Reshaping a nanobody against a DprA winged helix protein

The starting design was a 113-residue nanobody modelled against a mostly helical surface of a DprA winged helix domain-containing protein from Acidobacteriota. All structures and effects on binding described here were computed, not measured, and may be mistaken.

Target sequence, possibly one domain of the protein: MRTVAKEHVAQPDDGESIDALLRRIIGEYREMPGLCLTAPQAQRLWHLDAAMCDCILAILVDQGFLIRTNRGLYVRRE

Starting nanobody: DVQLQASGGGSVQAGGSLRLSCVASQNGIKIYAMGWYRQVPGSQRERVALIALGRAHYAGSVEGRFTISRDNAKNSIYLQMNNLKPEDSAVYYCRAIARSGYWGQGTQVTVSS

Predicted starting complex, target first:
């Protein structure tokens, strides 16, 4: 009865899709405030390819939600 | 609002090259990523190349043949397309990602056998 579609092809983007991803990821950090991820770990956790993951991380760092450490770890700005 | 102006499309023979250009004009909006997508009739747009966090990302089908570059001073990106194949024929779209995604108008690339 339930059908799950998996998409590997580039999808048309709109602002709603980016906003939805951001809200979900911010929510995950609220659930687990000590979450500490490399970019590859974030890709796996968030089910994003490398390109979109880099986009999301760039936004979250610029907005001051995350910090990127010298060692490439993305952590919540306290 | 981000406005995108793309150019450089056209027709070439297989094995040939083309260079696409895209200039973003913006009104104080920070752009986090820019890239190129393509679409053939009846299919969804596919990402061809994207620059984010200073890193270039490519679809597997174009890696080694296409090179994306960005000029931050001009808010421009370029796509150098070498060794073109008929399968590369598509409408190519420039995209900028800020808090929202923005699309340019498409430019047709046609590769003849």
């Amino acid at each position: 009865m339930r059908t799950v579609a998996k998409e590997h092809v580039a999808q048309p983007d709109d602002g709603e899709s980016i906003d939805a991803l951001l809200r979900r990821i911010i929510g995950e950090y609220r659930e687990m405030p000590g979450l500490c991820l490399t970019a590859p770990q974030a890709q796996r956790l968030w089910h994003l390819d490398a390109a979109m993951c880099d986009c999301i991380l760039a936004i979250l760092v610029d907005q001051g939600f995350l910090i990127r450490t010298n060692r490439g770890l993305y952590v919540r700005r306290e | 609002d981000v406005q995108l102006q793309a150019s450089g499309g056209g027709s070439v023979q297989a094995g040939g090259s083309l260079r696409l250009s895209c200039v973003a004009s913006q009104n104080g909006i920070k752009i986090y990523a820019m890239g190129w997508y393509r679409q053939v009739p009846g299919s969804q747009r596919e990402r061809v190349a994207l620059i984010a966090l200073g890193r270039a990302h490519y679809a597997g089908s174009v890696e080694g043949r296409f090179t994306i570059s960005r000029d931050n001073a001009k808010n421009s990106i370029y796509l150098q397309m070498n060794n073109l194949k008929p399968e590369d024929s598509a409408v190519y779209y420039c995209r900028a990602i800020a808090r929202s995604g923005y699309w340019g108008q498409g430019t047709q690339v046609t590769v003849s056998s």

Residues were numbered sequentially along each chain, without an antibody scheme. In the nanobody's first binding loop, CDR1, Lys30 and Tyr32 met target Asp62. In CDR2, Leu50 and Ala52 covered target Ala51 and Cys55, while Arg55 and His57 engaged target Asp54. Ile97 of CDR3 lay against target Ile18 and Cys55. From the framework, Arg47 formed a salt bridge with target Asp49, and Trp103 reached target Pro12 and Asp13.

1. The first design had valine in place of the binder's Ile97, which rested on target Ile18 and Cys55. It was expected to make little difference and was not kept. Valine preserved both contacts, suggesting that isoleucine's extra carbon contributed little.

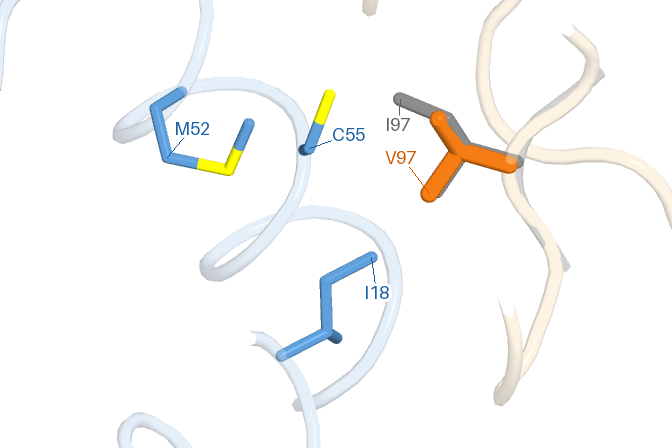
Valine (orange) in place of binder Ile97 (gray), with target Ile18, Met52 and Cys55 in blue. These views use one predicted model apiece and draw its polar contacts as dashes; the description keeps to bonds found in a majority of the models.

2. Asparagine in place of binder Lys30, which formed a salt bridge with target Asp62, came with valine in place of binder Ala52, which touched target Asp54 and Cys55. The pair was expected to hurt and was dropped. The nanobody could not be placed reliably, and this design alone could not show which replacement was responsible.

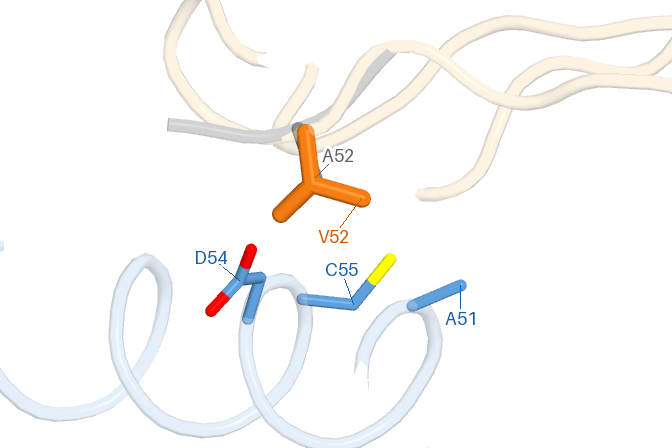
Valine in place of binder Ala52, laid onto the earlier pose beside target Ala51, Asp54 and Cys55.

3. Binder Leu50 sat against target Ala51. Asparagine in place of Leu50 was expected to hurt, so leucine stayed. No dependable binding arrangement emerged; a polar amide was probably a poor partner for alanine's methyl group.

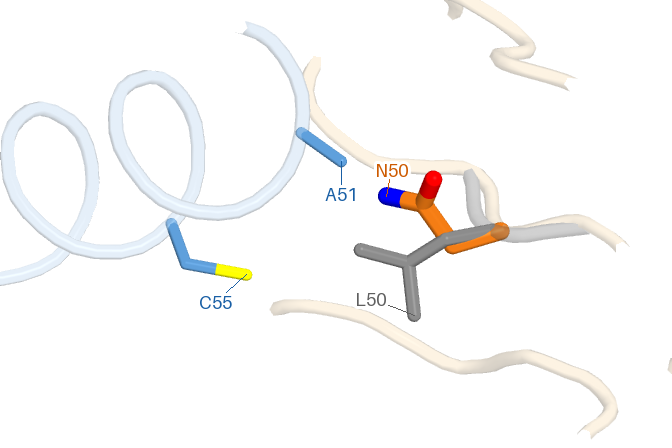
Asparagine in place of binder Leu50, overlaid on the earlier pose near target Ala51 and Cys55.

4. Lysine in place of binder Leu50 altered the same contact with target Ala51. This too was expected to hurt and was discarded. The nanobody's position became uncertain, perhaps because lysine brought a charge into a spot sheltered from water.

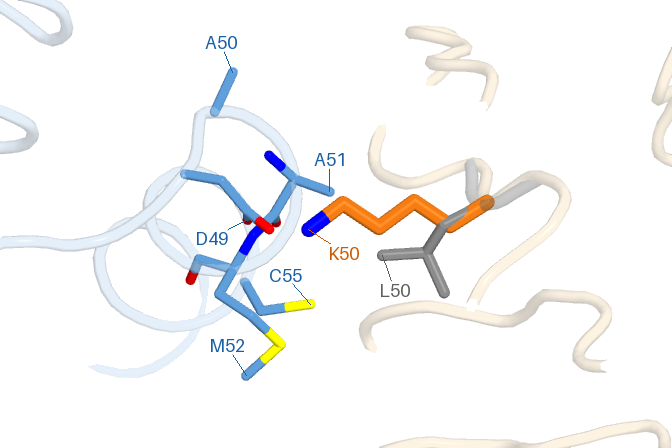
Lysine in place of binder Leu50, overlaid on the earlier pose near target Asp49, Ala51 and Met52.

5. Next came serine in place of binder Leu50, again opposite target Ala51. Serine was expected to hurt, leaving the starting nanobody as the best design so far. Once more the complex was poorly defined. Together, these replacements suggested a need for nonpolar bulk here.

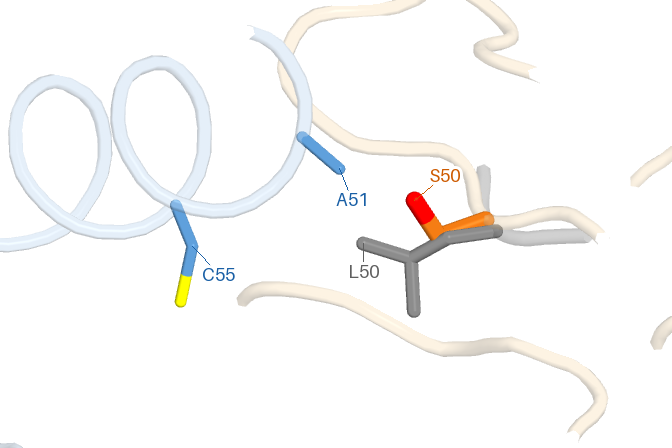
Serine in place of binder Leu50, with target Ala51 and Cys55.

6. This design put aspartate in place of binder Gly54, a CDR2 residue with no lasting target contact. It was expected to help and became the best design so far. The aspartate had no steady partner on the target either, so contacts did not explain the gain. Losing a flexible glycine may have steadied the loop.

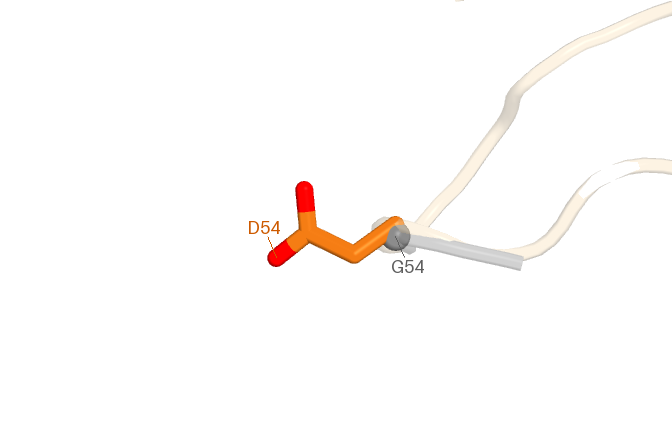
Aspartate in place of binder Gly54, with no target residue near enough to draw.

7. In CDR3, tyrosine in place of Ile97 accompanied glutamine in place of Arg99. The isoleucine had covered target Ile18 and Cys55, while the arginine brushed target Ile18, Asp19 and Gln63. The combination was expected to hurt and was set aside. Tyrosine lay on target Met52 and Cys55, glutamine grazed target Ile18 and Asp19, and the nanobody shifted, its Ala52 losing target Cys55. The ring may have been too bulky, though its effect was not isolated.

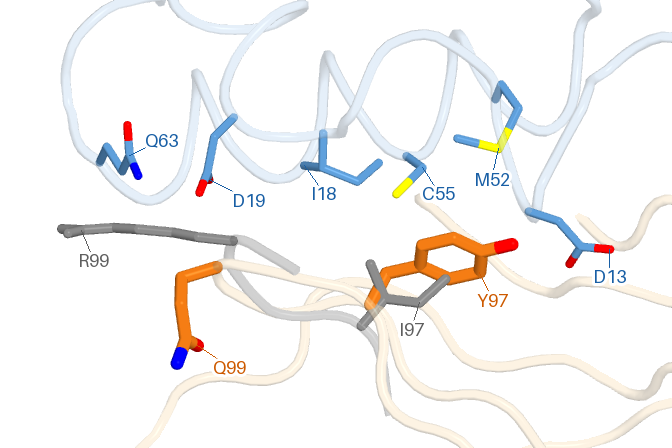
Tyrosine in place of binder Ile97 and glutamine in place of Arg99, with target Ile18, Asp19, Met52 and Cys55.

8. Valine in place of binder Ala52, which touched target Asp54 and Cys55, now appeared as a single replacement. It was expected to help greatly and was carried forward. Valine kept both contacts, and binder His57 gained packing against target Asp54. Meanwhile binder Tyr32 and Leu53 lost their packing on target Ala58, and Leu53 also left target Asp54. Two added methyl groups probably filled the space more snugly.

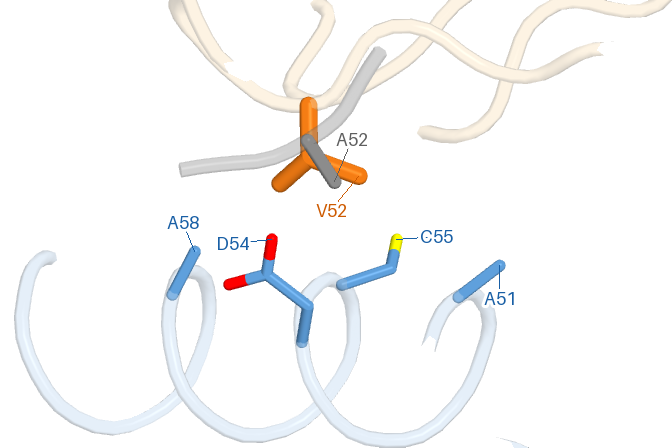
Valine in place of binder Ala52, among target Ala51, Asp54, Cys55 and Ala58.

9. Glutamine in place of binder Ala33 lengthened a side chain that lay against target Cys55. Expected to hurt badly, it was not retained. No reliable complex was predicted, possibly because a long polar group did not fit where a methyl had.

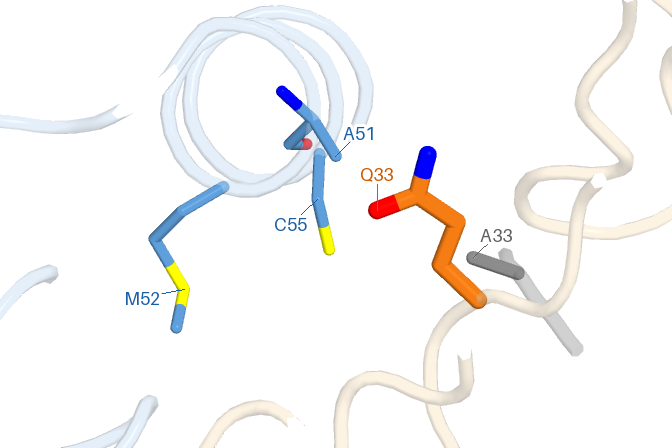
Glutamine in place of binder Ala33, with target Ala51, Met52 and Cys55.

10. The binder received alanine in place of Leu50, which rested on target Ala51, and asparagine in place of Gly101, which skimmed target Ile18. Together they were expected to hurt severely, and neither was kept. Alanine made no stable contact, while asparagine settled against target Ile18. Despite some new packing elsewhere, target Asp54 lost its salt bridge to binder Arg55 and its packing with binder His57. Removing leucine was a plausible cause, but asparagine could have contributed.

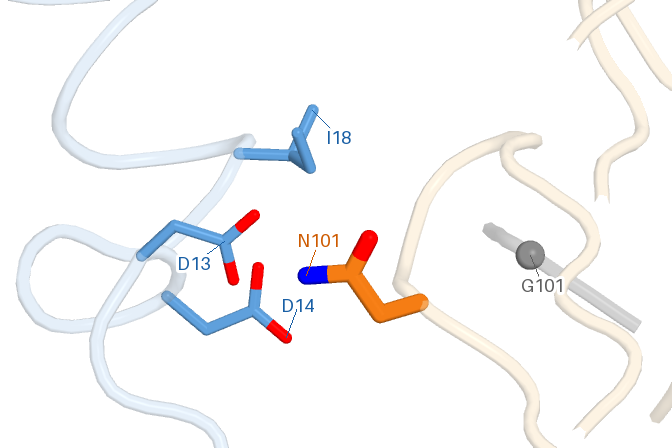
Asparagine in place of binder Gly101, with target Asp13, Asp14 and Ile18.

11. Binder Tyr32 lay against target Ile59 and Asp62 and hydrogen-bonded to the latter. Tryptophan in place of Tyr32 was expected to hurt greatly, so tyrosine remained. The larger ring touched both residues, but the hydrogen bond disappeared and the nanobody moved. Tyrosine's size and hydroxyl probably both suited this site.

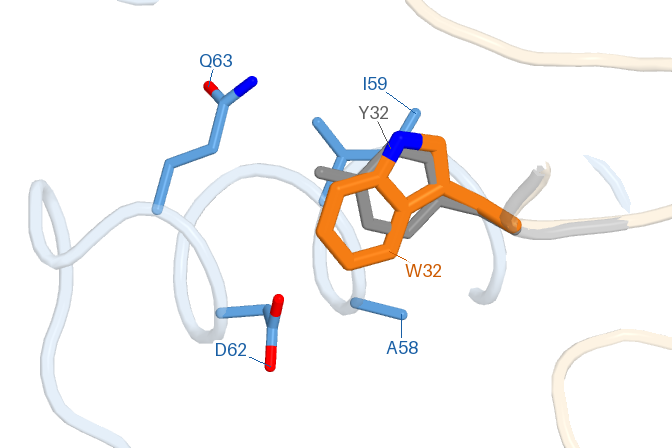
Tryptophan in place of binder Tyr32, with the old binder laid onto the new pose near target Ile59 and Asp62.

12. Histidine in place of binder Arg55 changed the salt-bridge partner of target Asp54. This was expected to hurt considerably and went no further. The model found no convincing placement. Shorter and mostly uncharged at neutral pH, histidine likely could not reproduce the charge pairing.

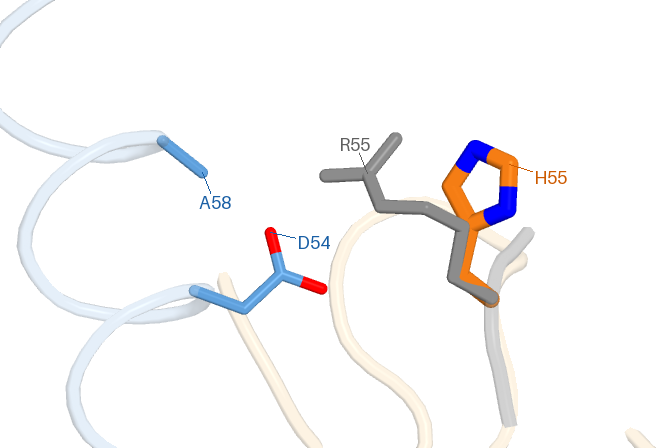
Histidine in place of binder Arg55, laid onto the earlier pose beside target Asp54 and Ala58.

13. In the best design so far, binder Arg99 made a salt bridge and a backbone-to-backbone hydrogen bond with target Asp19. Serine in place of Arg99 was expected neither to help nor to hurt appreciably, and was not adopted. It only brushed target Ile18, Asp19 and Leu22, suggesting that arginine's bonds added little. Salt bridges often barely repay the cost of displacing water.

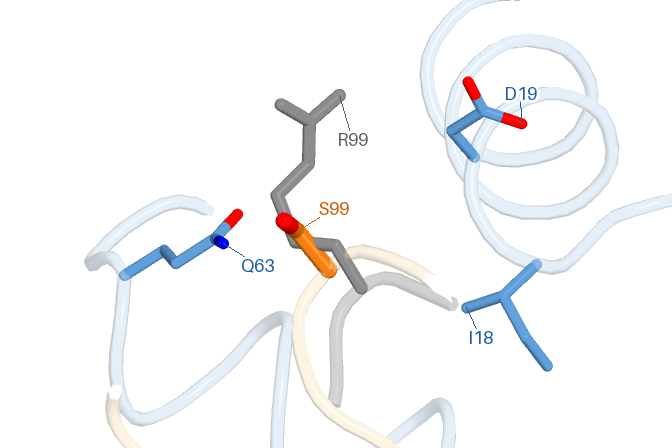
Serine in place of binder Arg99, with target Ile18, Asp19 and Gln63.

14. Proline in place of binder Ala56, which had no consistent target contact, was paired with arginine in place of binder Ser100, which grazed target Ile18. The pair was expected to help, and both were carried forward. Contacts at these positions stayed the same, and binder Arg99 lost its salt bridge with target Asp19, so the interface offered no clear explanation. Proline may have stiffened CDR2, or arginine may have complemented the acidic surface.

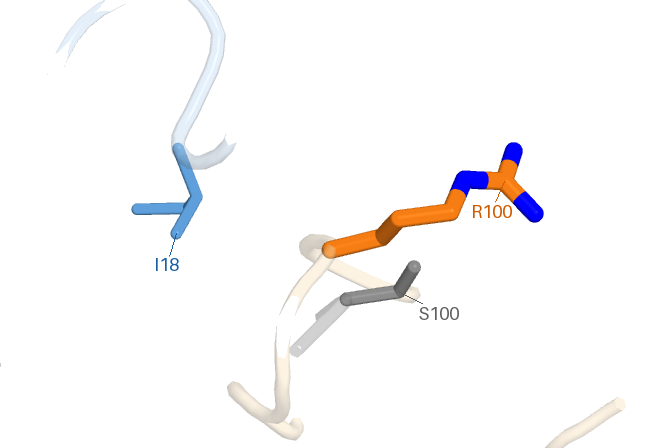
Arginine in place of binder Ser100, beside target Ile18.

15. Asparagine in place of binder Lys30 returned alone, removing the side chain that lay against target Asp62 and paired with its charge. It was expected to hurt sharply, so lysine stayed. The binding arrangement became uncertain, probably because asparagine lacked both reach and charge. With design 8, this pointed to the loss of lysine as the likely problem in design 2.

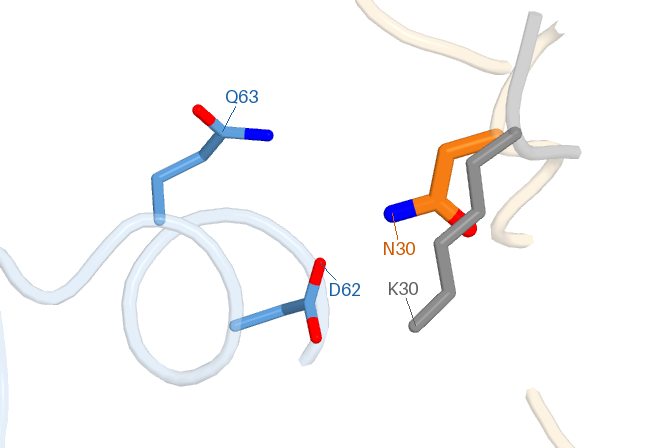
Asparagine in place of binder Lys30, overlaid on the earlier pose near target Asp62 and Gln63.

16. The binder took isoleucine in place of Leu53, by then resting on target Ala58 again, and leucine in place of Arg99, which lightly touched target Ile18, Asp19, Leu22 and Gln63. These replacements were expected to help and gave the best design so far. Isoleucine only skimmed target Ala58, while leucine packed against target Gln63. Nonpolar packing may have suited position 99, but neither replacement could be credited alone.

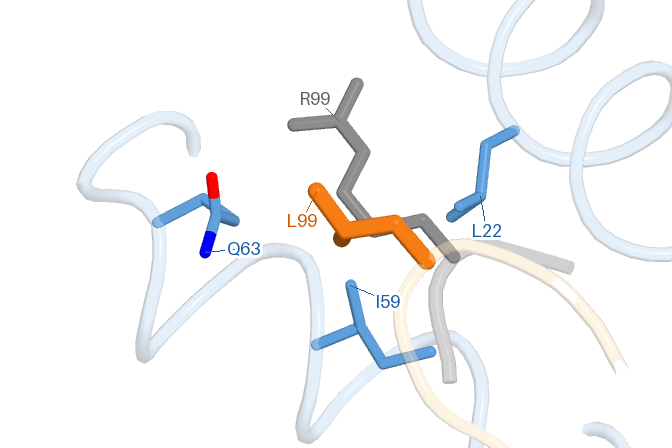
Leucine in place of binder Arg99, with target Leu22, Ile59 and Gln63.

17. Valine in place of binder Gly101 added a side chain where glycine had just reached target Gly15 and Ile18. It was expected to hurt and was left out. Valine pressed against target Ile18 and the nanobody shifted, suggesting that the extra bulk disturbed the wider fit.

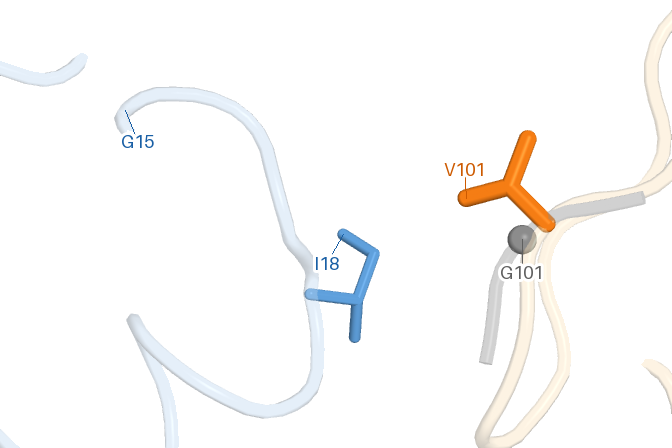
Valine in place of binder Gly101, with target Gly15 and Ile18.

Design 16 was the best overall, carrying the replacements Val52, Ile53, Asp54, Pro56, Leu99 and Arg100. Together they were expected to help greatly relative to the start, and the interface was modelled with confidence.

Final nanobody: DVQLQASGGGSVQAGGSLRLSCVASQNGIKIYAMGWYRQVPGSQRERVALIVIDRPHYAGSVEGRFTISRDNAKNSIYLQMNNLKPEDSAVYYCRAIALRGYWGQGTQVTVSS

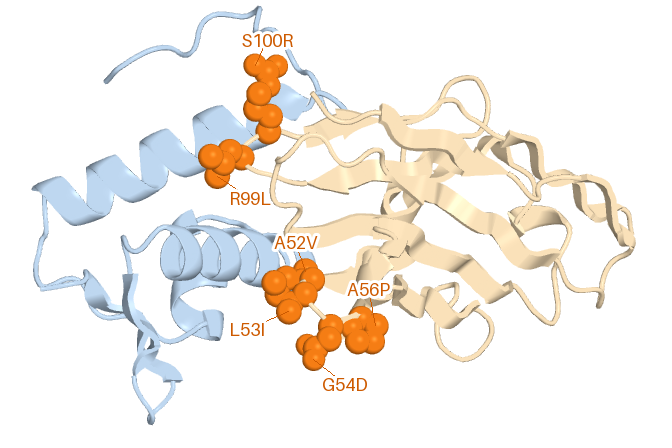
The final complex, with the target pale blue, the binder pale orange and the side chains that differ from the start as orange spheres.

The predictions favored a binder that covered a nonpolar patch and met the aspartates around it. Binder Lys30 and Arg55 supplied long, positive side chains for target Asp62 and Asp54, supported by hydrogen bonds from binder Tyr32 and His57. Binder Arg47 paired with target Asp49, although neither it nor His57 was varied. Over target Ala51, Cys55 and Ile18, medium-sized hydrophobic residues were favored: leucine at binder position 50, valine at 52, and isoleucine or valine at 97.

Elsewhere on the binder, the predictions favored aspartate at 54 and, tested only as pairs, Pro56 with Arg100 and Ile53 with Leu99. They argued against short, neutral replacements at 30 or 55, polar residues at 50, tryptophan at 32, glutamine at 33 and added bulk at 101.